How does a protein get a grip on a surface made largely of loops and a stretch of helix? The site in question, on an ester cyclase from Chloroflexota, mixes greasy side chains with polar backbone groups, and whatever covers it must make up for the water it displaces. Our binder is a nanobody of 118 residues. Every structure and outcome here is a computer prediction, untested by experiment.

The target sequence: MNPEHNKAVVRRFYEALDANNADALAELVTADWENVDSALPPLRGPEGARALVASLKTAFPDYATTINLLVAEGDRVASYMTHTGTHTGPFSGLPATGKQATITASAIFTLRDGKISQNKVIFDAVGLFRQLGVIPA

The starting nanobody: EVQLQESGGGLVQAGGSLRLSCAASGSIPDFYYMGWYRQAPGKQREVVAVISRDERPKYVDSVKGRFTISRDNAKNTVYLQMNSLKPEDTAVYYCNVFLSIFSFHTEWGKGTLVTVSS

Co-folded model of the target and the binder:
């Protein structure tokens, strides 16, 4: 796949997340897809993709992504994002706080046959917890 | 399963002092953070202070200089020394614990009531 096609798949991934479209996200990933995140449990396959949408949109119904940068090299796409949301449901065991948060994240996507086979995600979990009032600023 | 037991609350006049204590018991993992939180009637629960396993404290601005958090790692116990208490400090105080800065897996205790009269 050419780099521009791979970037387009990654853009559709974030669009499906923001739109609460679990079926669209599930169709963008391989059967053996793995989402590896330093702060959250790993997710696998199309059902893991549906679970990702459900968990994020339950915690932050207004969850939204701004893509700041996409860089493609070979079968990989590196992305740098800003995420926003209002914490009105449970998140990683934390009950709703009612607070709005803005955080940055990065991810490396690996693609195979026009679908995403792996995400490796790092996000600003400390910044999130400070904004949600879990730890002092 | 971890159980949290807060104690040391009570009624005190403005300007007074109280010392809160909280012990964690049960199936106890190695906690990186221990902290104190409070909830006034009709308000959201808010952080007051946290302390790392290395005993480095952090406080919200409203309590800096008045409150001191400490911990005893051998007993899995966290303390809050509250001095120069104000009526706005009136709340139910809760402790909580978590395993790492990136994992938040805790159950709240019942809390201890602090009432500061004017």
């Amino acid at each position: 796949m050419n780099p521009e096609h791979n970037k387009a798949v990654v853009r559709r991934f974030y669009e499906a997340l923001d739109a609460n479209n679990a079926d669209a996200l599930a169709e963008l990933v391989t059967a053996d897809w793995e989402n590896v995140d330093s702060a959250l449990p790993p997710l696998r396959g199309p059902e893991g993709a549906r679970a990702l949408v459900a968990s994020l949109k339950t915690a932050f119904p207004d969850y939204a992504t701004t893509i700041n940068l996409l860089v493609a090299e070979g079968d990989r796409v590196a992305s740098y994002m800003t995420h926003t949301g209002t914490h009105t449901g449970p998140f990683s065991g934390l009950p709703a706080t009612g607070k709005q948060a803005t955080i940055t994240a990065s991810a490396i996507f690996t693609l195979r046959d026009g679908k995403i086979s792996q995400n490796k995600v790092i996000f600003d979990a400390v910044g999130l917890f400070r904004q949600l009032g879990v730890i002092p600023a | 399963e971890v159980q949290l037991q807060e104690s040391g609350g009570g009624l005190v006049q403005a300007g007074g002092s109280l010392r809160l204590s909280c012990a964690a018991s049960g199936s106890i993992p190695d906690f990186y953070y221990m902290g104190w939180y409070r909830q006034a009637p009709g308000k959201q629960r808010e952080v007051v202070a946290v302390i790392s396993r290395d005993e480095r404290p952090k406080y919200v601005d409203s309590v800096k200089g008045r409150f001191t958090i400490s911990r005893d790692n051998a007993k899995n116990t966290v303390y809050l020394q509250m001095n120069s208490l104000k009526p706005e400090d009136t709340a139910v105080y809760y402790c909580n614990v978590f395993l790492s800065i990136f994992s938040f897996h805790t159950e709240w205790g019942k809390g201890t009531l602090v009432t500061v009269s004017s």

Numbering runs sequentially along each chain and follows no antibody scheme. Each step mutates the parent, the best design so far.

We begin with Lys58Arg + Tyr59Trp + Phe98Tyr, the first two in the binder's CDR2 loop and the third in CDR3. The starting design has no reliable placement on the target, so we cannot say what its residues touch. Is predicted binding stronger or weaker? Weaker. The variant is no more clearly placed, and the mutations cannot be judged separately.

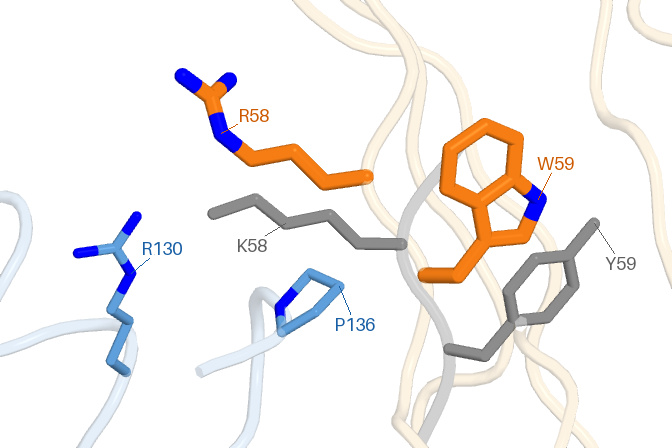
Lys58Arg + Tyr59Trp with target Arg130 and Pro136, showing old side chains in gray, new ones in orange and target residues in blue. Only one of the repeated predictions is pictured each time, with dashes for its possible hydrogen bonds; the text follows the consensus of the predictions, so the two can differ.

Tyr59Lys trades a CDR2 ring for a flexible, positively charged chain. Does modelled binding improve on the parent's? No, it declines. There are no trustworthy contacts to tell us why.

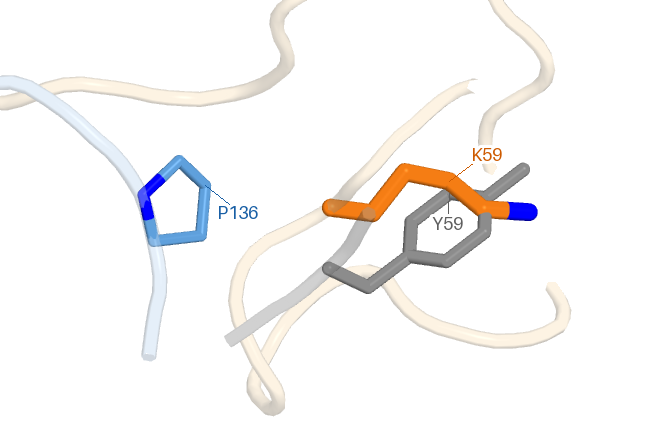
Tyr59Lys with target Pro136.

Suppose I claim that Tyr59Val + Phe104Met, replacing a ring in both CDR2 and CDR3, makes a better predicted binder. Do you agree? You should disagree: it is about equal, and the parent stays. Neither ring seems essential at this stage, though the pose remains uncertain.

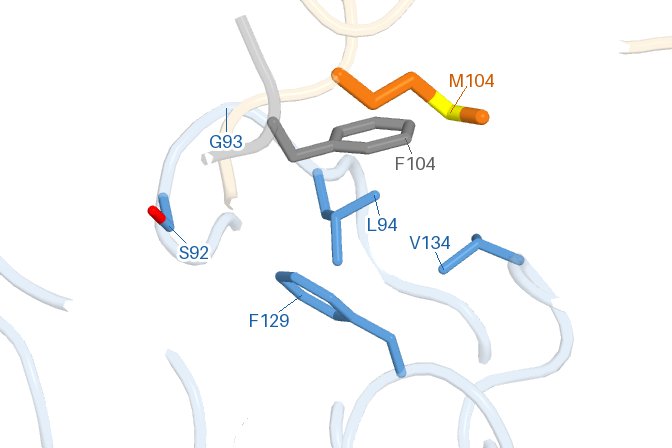
Phe104Met with target Ser92, Leu94, Phe129 and Val134.

Val50Thr + Phe98Arg + Phe104Leu brings a hydroxyl into CDR2, and a charge and a branched chain into CDR3. Should we expect stronger or weaker binding? Weaker, again without a settled pose. Making nonpolar positions polar may be costly, but nothing isolates that effect.

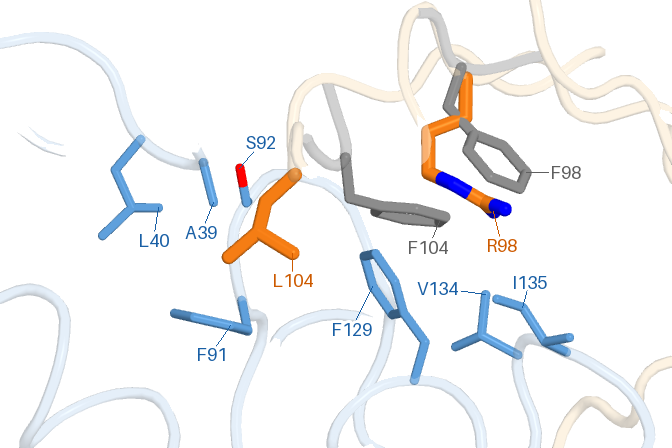
Phe98Arg + Phe104Leu with target Ala39, Phe91, Phe129 and Ile135, the old binder laid onto the new pose.

Val50Ile lengthens a CDR2 side chain by one carbon. Has predicted binding improved? No, it is on a par. The placement is still unresolved, and we keep the valine.

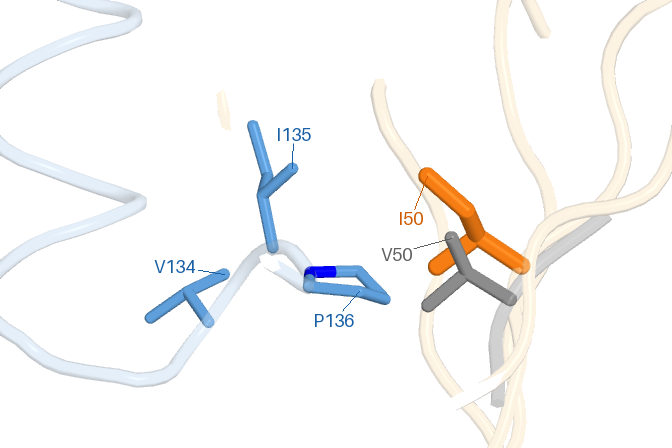
Val50Ile with target Val134, Ile135 and Pro136.

Val50Trp + Phe104Asn puts a bulky ring in CDR2 and a small amide in CDR3. Would you agree that it should bind better? The prediction disagrees: it binds worse. Bulk or polarity could be responsible, but we have no dependable structure to consult.

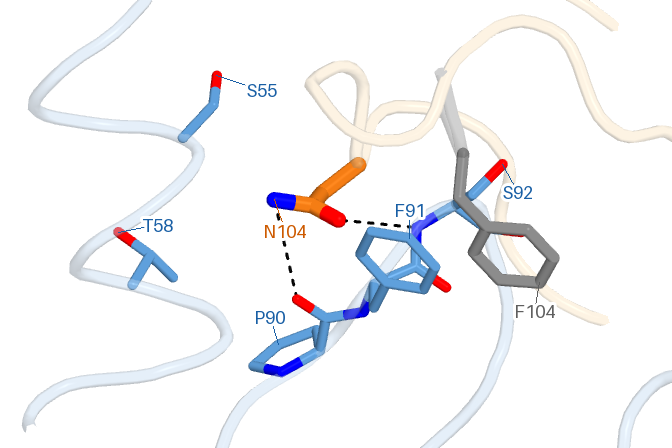
Phe104Asn with target Ser55, Thr58 and Phe91, the old binder laid onto the new pose.

Phe104Pro removes a CDR3 aromatic ring and constrains the backbone. Which word fits its computed binding, stronger or weaker? Weaker. Proline has no backbone NH to donate, which might matter, although the pose is too uncertain to show it.

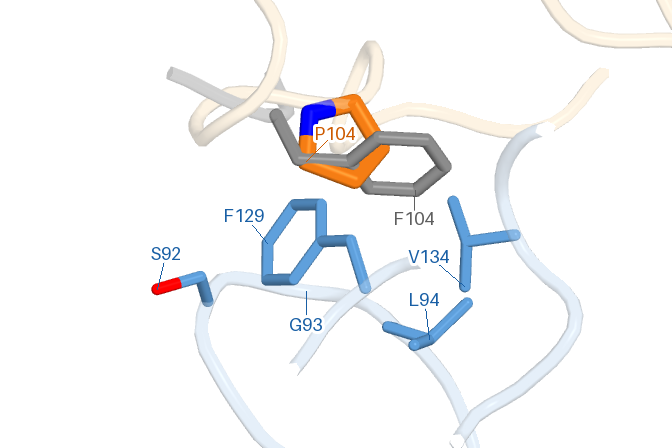
Phe104Pro with target Ser92, Leu94 and Phe129.

Thr106Phe, still on the starting design, replaces a small polar CDR3 residue with a large nonpolar one. Does predicted binding improve? Yes, and this becomes the parent. The binder now has a credible pose, with Phe106 grazing target Gly93 and Leu94. Added nonpolar surface may help seat the loop, though so light a touch hardly explains the whole gain.

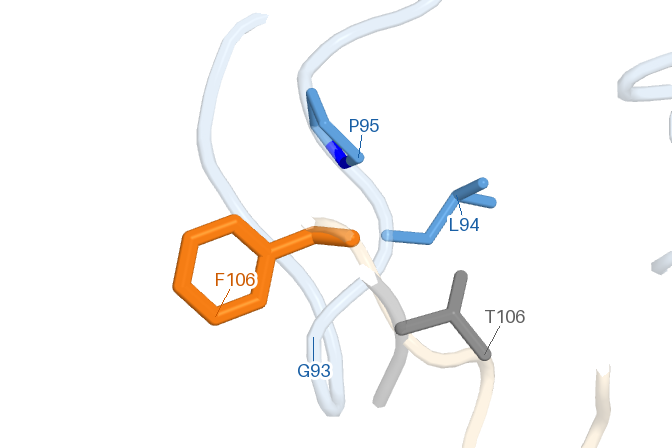
Thr106Phe with target Gly93, Leu94 and Pro95, the old binder laid onto the new pose.

Phe104Pro + Phe106Pro replaces both that new ring and Phe104, which rests against target Leu94. The claim is that it binds better: agree or disagree? Disagree, for it is predicted to bind far worse. The defined pose disappears, plausibly because the prolines both remove packing surface and restrict the loop's shape.

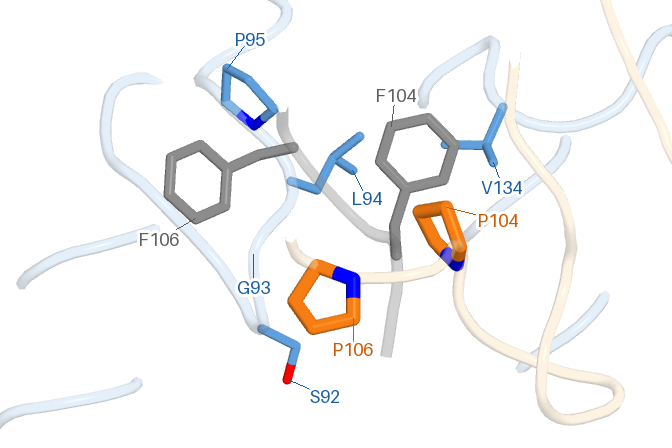
Phe104Pro + Phe106Pro with target Ser92, Gly93, Leu94 and Pro95.

Phe104Ile exchanges the ring lying on target Leu94 for a compact, branched hydrocarbon. Is modelled binding stronger or weaker? Stronger, so we carry it forward. Ile104 nestles among target Ala39, Leu40, Phe91, Phe123 and Phe129, and its backbone hydrogen-bonds to that of Ala39. Binder Phe106 gains a backbone-to-backbone bond with target Ser92, and binder Phe98 meets target Ile135. Isoleucine probably fits a hydrophobic recess that the ring does not, letting the backbones approach.

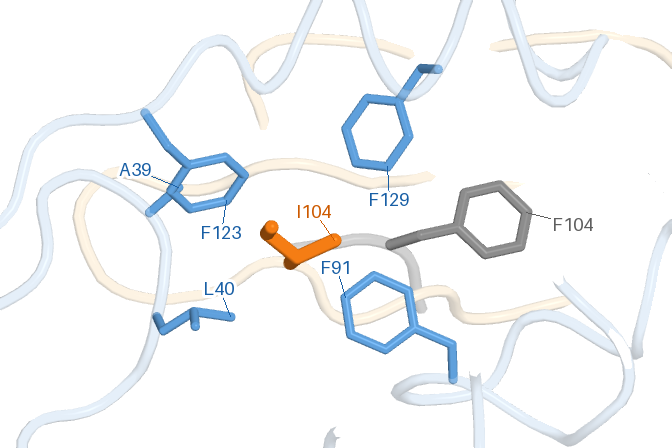
Phe104Ile with target Ala39, Leu40, Phe91, Phe123 and Phe129, the old binder laid onto the new pose.

Ile101Leu + Ser103Asp + His105Asn changes CDR3 residues that only brush target Ser38, Ala39 and Ser92, respectively. Is predicted binding improved? No, it declines, and the placement becomes unreliable. Aspartate's charge may sit poorly beside a nonpolar patch, or the loop may change shape; we cannot single out a mutation.

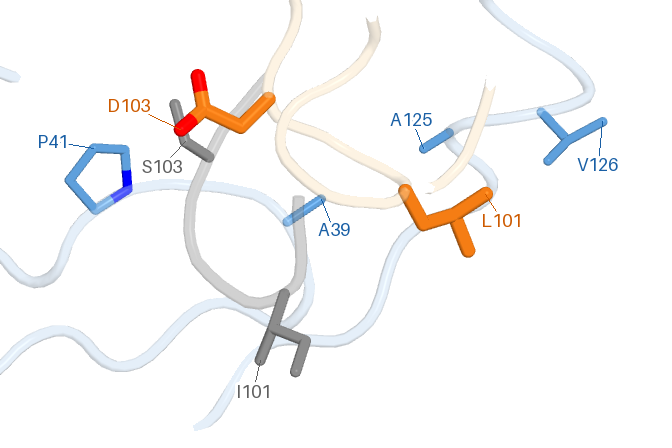
Ile101Leu + Ser103Asp with target Ala39, Pro41, Ala125 and Val126, the variant laid onto the parent's pose.

Tyr59Met + Ser103Gly alters a CDR2 residue that skims target Pro136 and the serine beside target Ala39. If I call it a better binder, do you agree? You should: it is predicted to bind far better, and it becomes the parent. Met59 still only skims Pro136, while Gly103 lies lightly along target Ala39, Leu40 and Pro41. Binder Tyr33, in CDR1, now packs against target Phe129, though Ile104 loses target Phe123. Glycine's flexibility may let CDR3 settle, but neither mutation is tested alone.

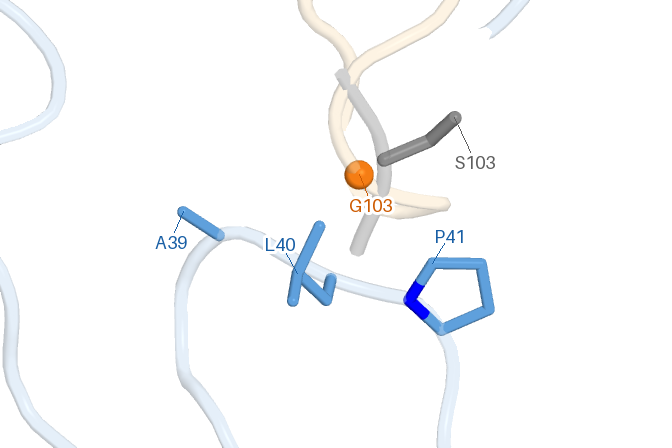
Ser103Gly with target Ala39, Leu40 and Pro41.

Phe102Pro changes a CDR3 residue in glancing contact with target Leu40 and Pro41. Stronger or weaker? Far weaker, by prediction. Pro102 packs against target Pro42, but binder Tyr33 parts from target Phe129. A constrained backbone here may disturb how the neighboring loops sit.

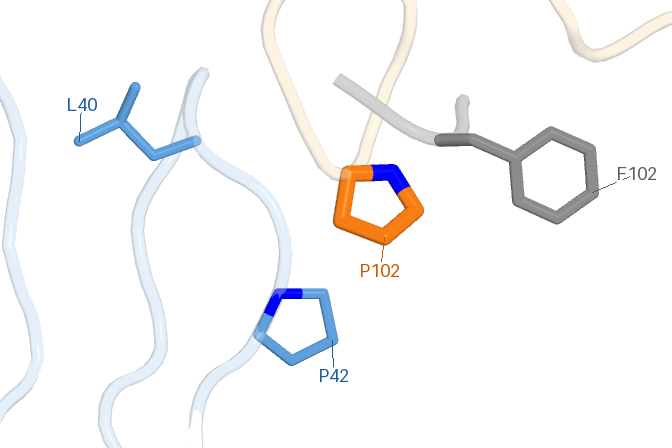
Phe102Pro with target Leu40 and Pro42.

Consider Lys58Glu + Phe98Ile. Binder Lys58 rests on target Pro136, near the like charge of target Arg130, while Phe98 contacts target Phe129, Val134 and Ile135. Does computed binding improve? No, it falls steeply. Glu58 keeps Pro136 and forms a salt bridge with Arg130, and binder Val47 picks up Ile135 as Ile98 lets it go. However, binder Tyr33 leaves Phe129, and binder Trp108 loses its hydrogen bond to the backbone of target Gly93. The salt bridge apparently cannot repay those losses.

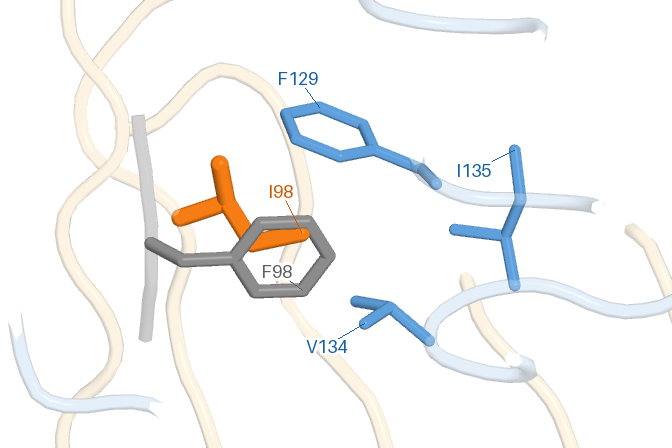
Phe98Ile with target Phe129, Val134 and Ile135.

Lys58Glu + Met59Tyr + Phe98Ile makes the same pair of mutations and also restores tyrosine where Met59 grazes target Pro136. Would you accept that it beats the parent? You should not, since it is predicted to bind worse. The salt bridge to target Arg130 forms, Tyr59 hardly touches Pro136, and Ile98 holds target Phe129 and Val134. Once more binder Tyr33 loses Phe129, which may be the common cost.

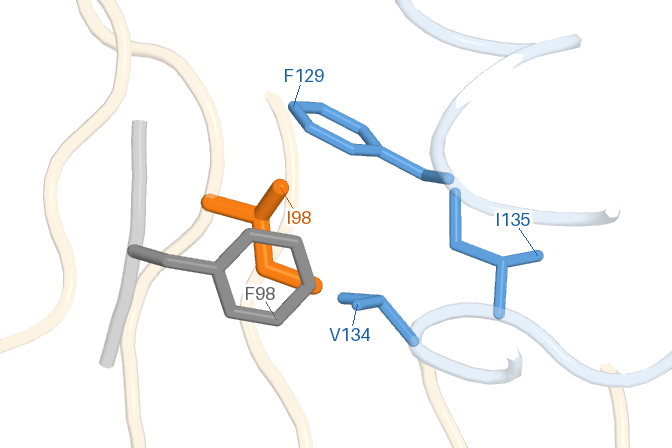
Phe98Ile in this variant, with target Phe129, Val134 and Ile135.

Phe98Ile + Phe102Ala + His105Arg stays within CDR3. Phe98 lies against target Phe129, Val134 and Ile135, Phe102 brushes target Leu40 and Pro41, and His105 brushes target Ser92. Is expected binding stronger or weaker? Stronger, and all three enter the parent. Ala102 and Arg105 keep the same light contacts, while Ile98 retains only Phe129. Binder Tyr32 now packs against target Ala125 and Phe129, and binder Val47 against Ile135, although Ile104 gives up Leu40. Smaller side chains may let CDR1 close in, but the credit belongs to the set.

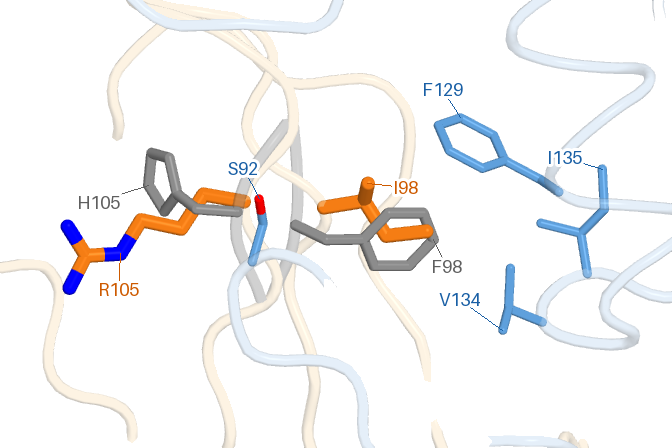
Phe98Ile + His105Arg with target Ser92, Phe129, Val134 and Ile135.

Ile98Tyr puts a hydroxyl-bearing ring where isoleucine meets target Phe129. Has modelled binding improved? No, it drops sharply. Tyr98 lies on target Val134 and Ile135 instead, and binder Trp108 gains target Pro95. Meanwhile binder Tyr32 and Tyr33 both lose Phe129, and Tyr32 loses target Ala125 too. Since earlier parents accommodate phenylalanine here, tyrosine's extra length and polarity may be what displaces CDR1.

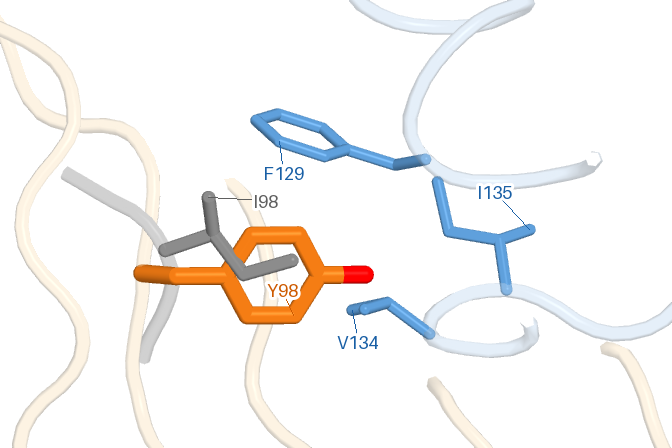
Ile98Tyr with target Phe129, Val134 and Ile135.

Ala102Tyr enlarges a residue that just reaches target Leu40 and Pro41. I claim it binds better: agree or disagree? Disagree, as the prediction is about equal, and the parent stays. Tyr102 packs against target Pro42, as proline does, so that contact seems to buy little, and proline's penalty more likely comes from its backbone.

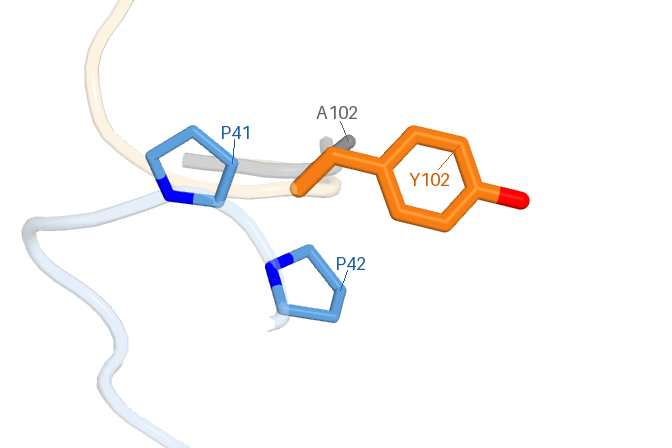
Ala102Tyr with target Pro41 and Pro42.

The best design overall is therefore Tyr59Met + Phe98Ile + Phe102Ala + Ser103Gly + Phe104Ile + His105Arg + Thr106Phe. It has a confidently modelled interface and is predicted to bind far better than the start.

Its sequence: EVQLQESGGGLVQAGGSLRLSCAASGSIPDFYYMGWYRQAPGKQREVVAVISRDERPKMVDSVKGRFTISRDNAKNTVYLQMNSLKPEDTAVYYCNVILSIAGIRFEWGKGTLVTVSS

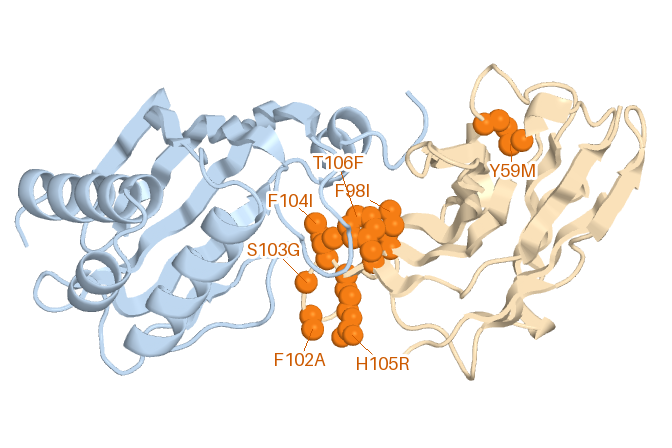
The whole final complex, with the target pale blue, the binder pale orange and side chains that differ from the start as orange spheres.

So what does this target want from a binder? The predictions favor a CDR3 that combines nonpolar packing with backbone hydrogen bonds. A compact, branched Ile104 sits against target Ala39, Phe123 and Phe129, and an aromatic Phe106 covers target Phe91, Gly93, Leu94, Phe129 and Val134. Their backbones pair with target Ala39 and Ser92, respectively, and each is supported by a step that changes it alone.

Around that core, the predictions favor aromatic Tyr32 and Tyr33 on target Phe129, with a modest hydrophobic residue at binder position 98. Binder Val47, Val50, Lys58 and Val60 cover the target's stretch from Val134 to Pro136, while framework Tyr37 and Trp108 hydrogen-bond to the backbones of target Val134 and Gly93. Glycine suits binder position 103, though the evidence comes from a paired mutation, and position 102 accepts either alanine or a ring.

The predictions disfavor proline at binder positions 102 and 104, tyrosine at 98 and, less certainly, charge at 98 or 103. They also warn against any new contact, even a salt bridge, that comes at the price of CDR1's packing on target Phe129.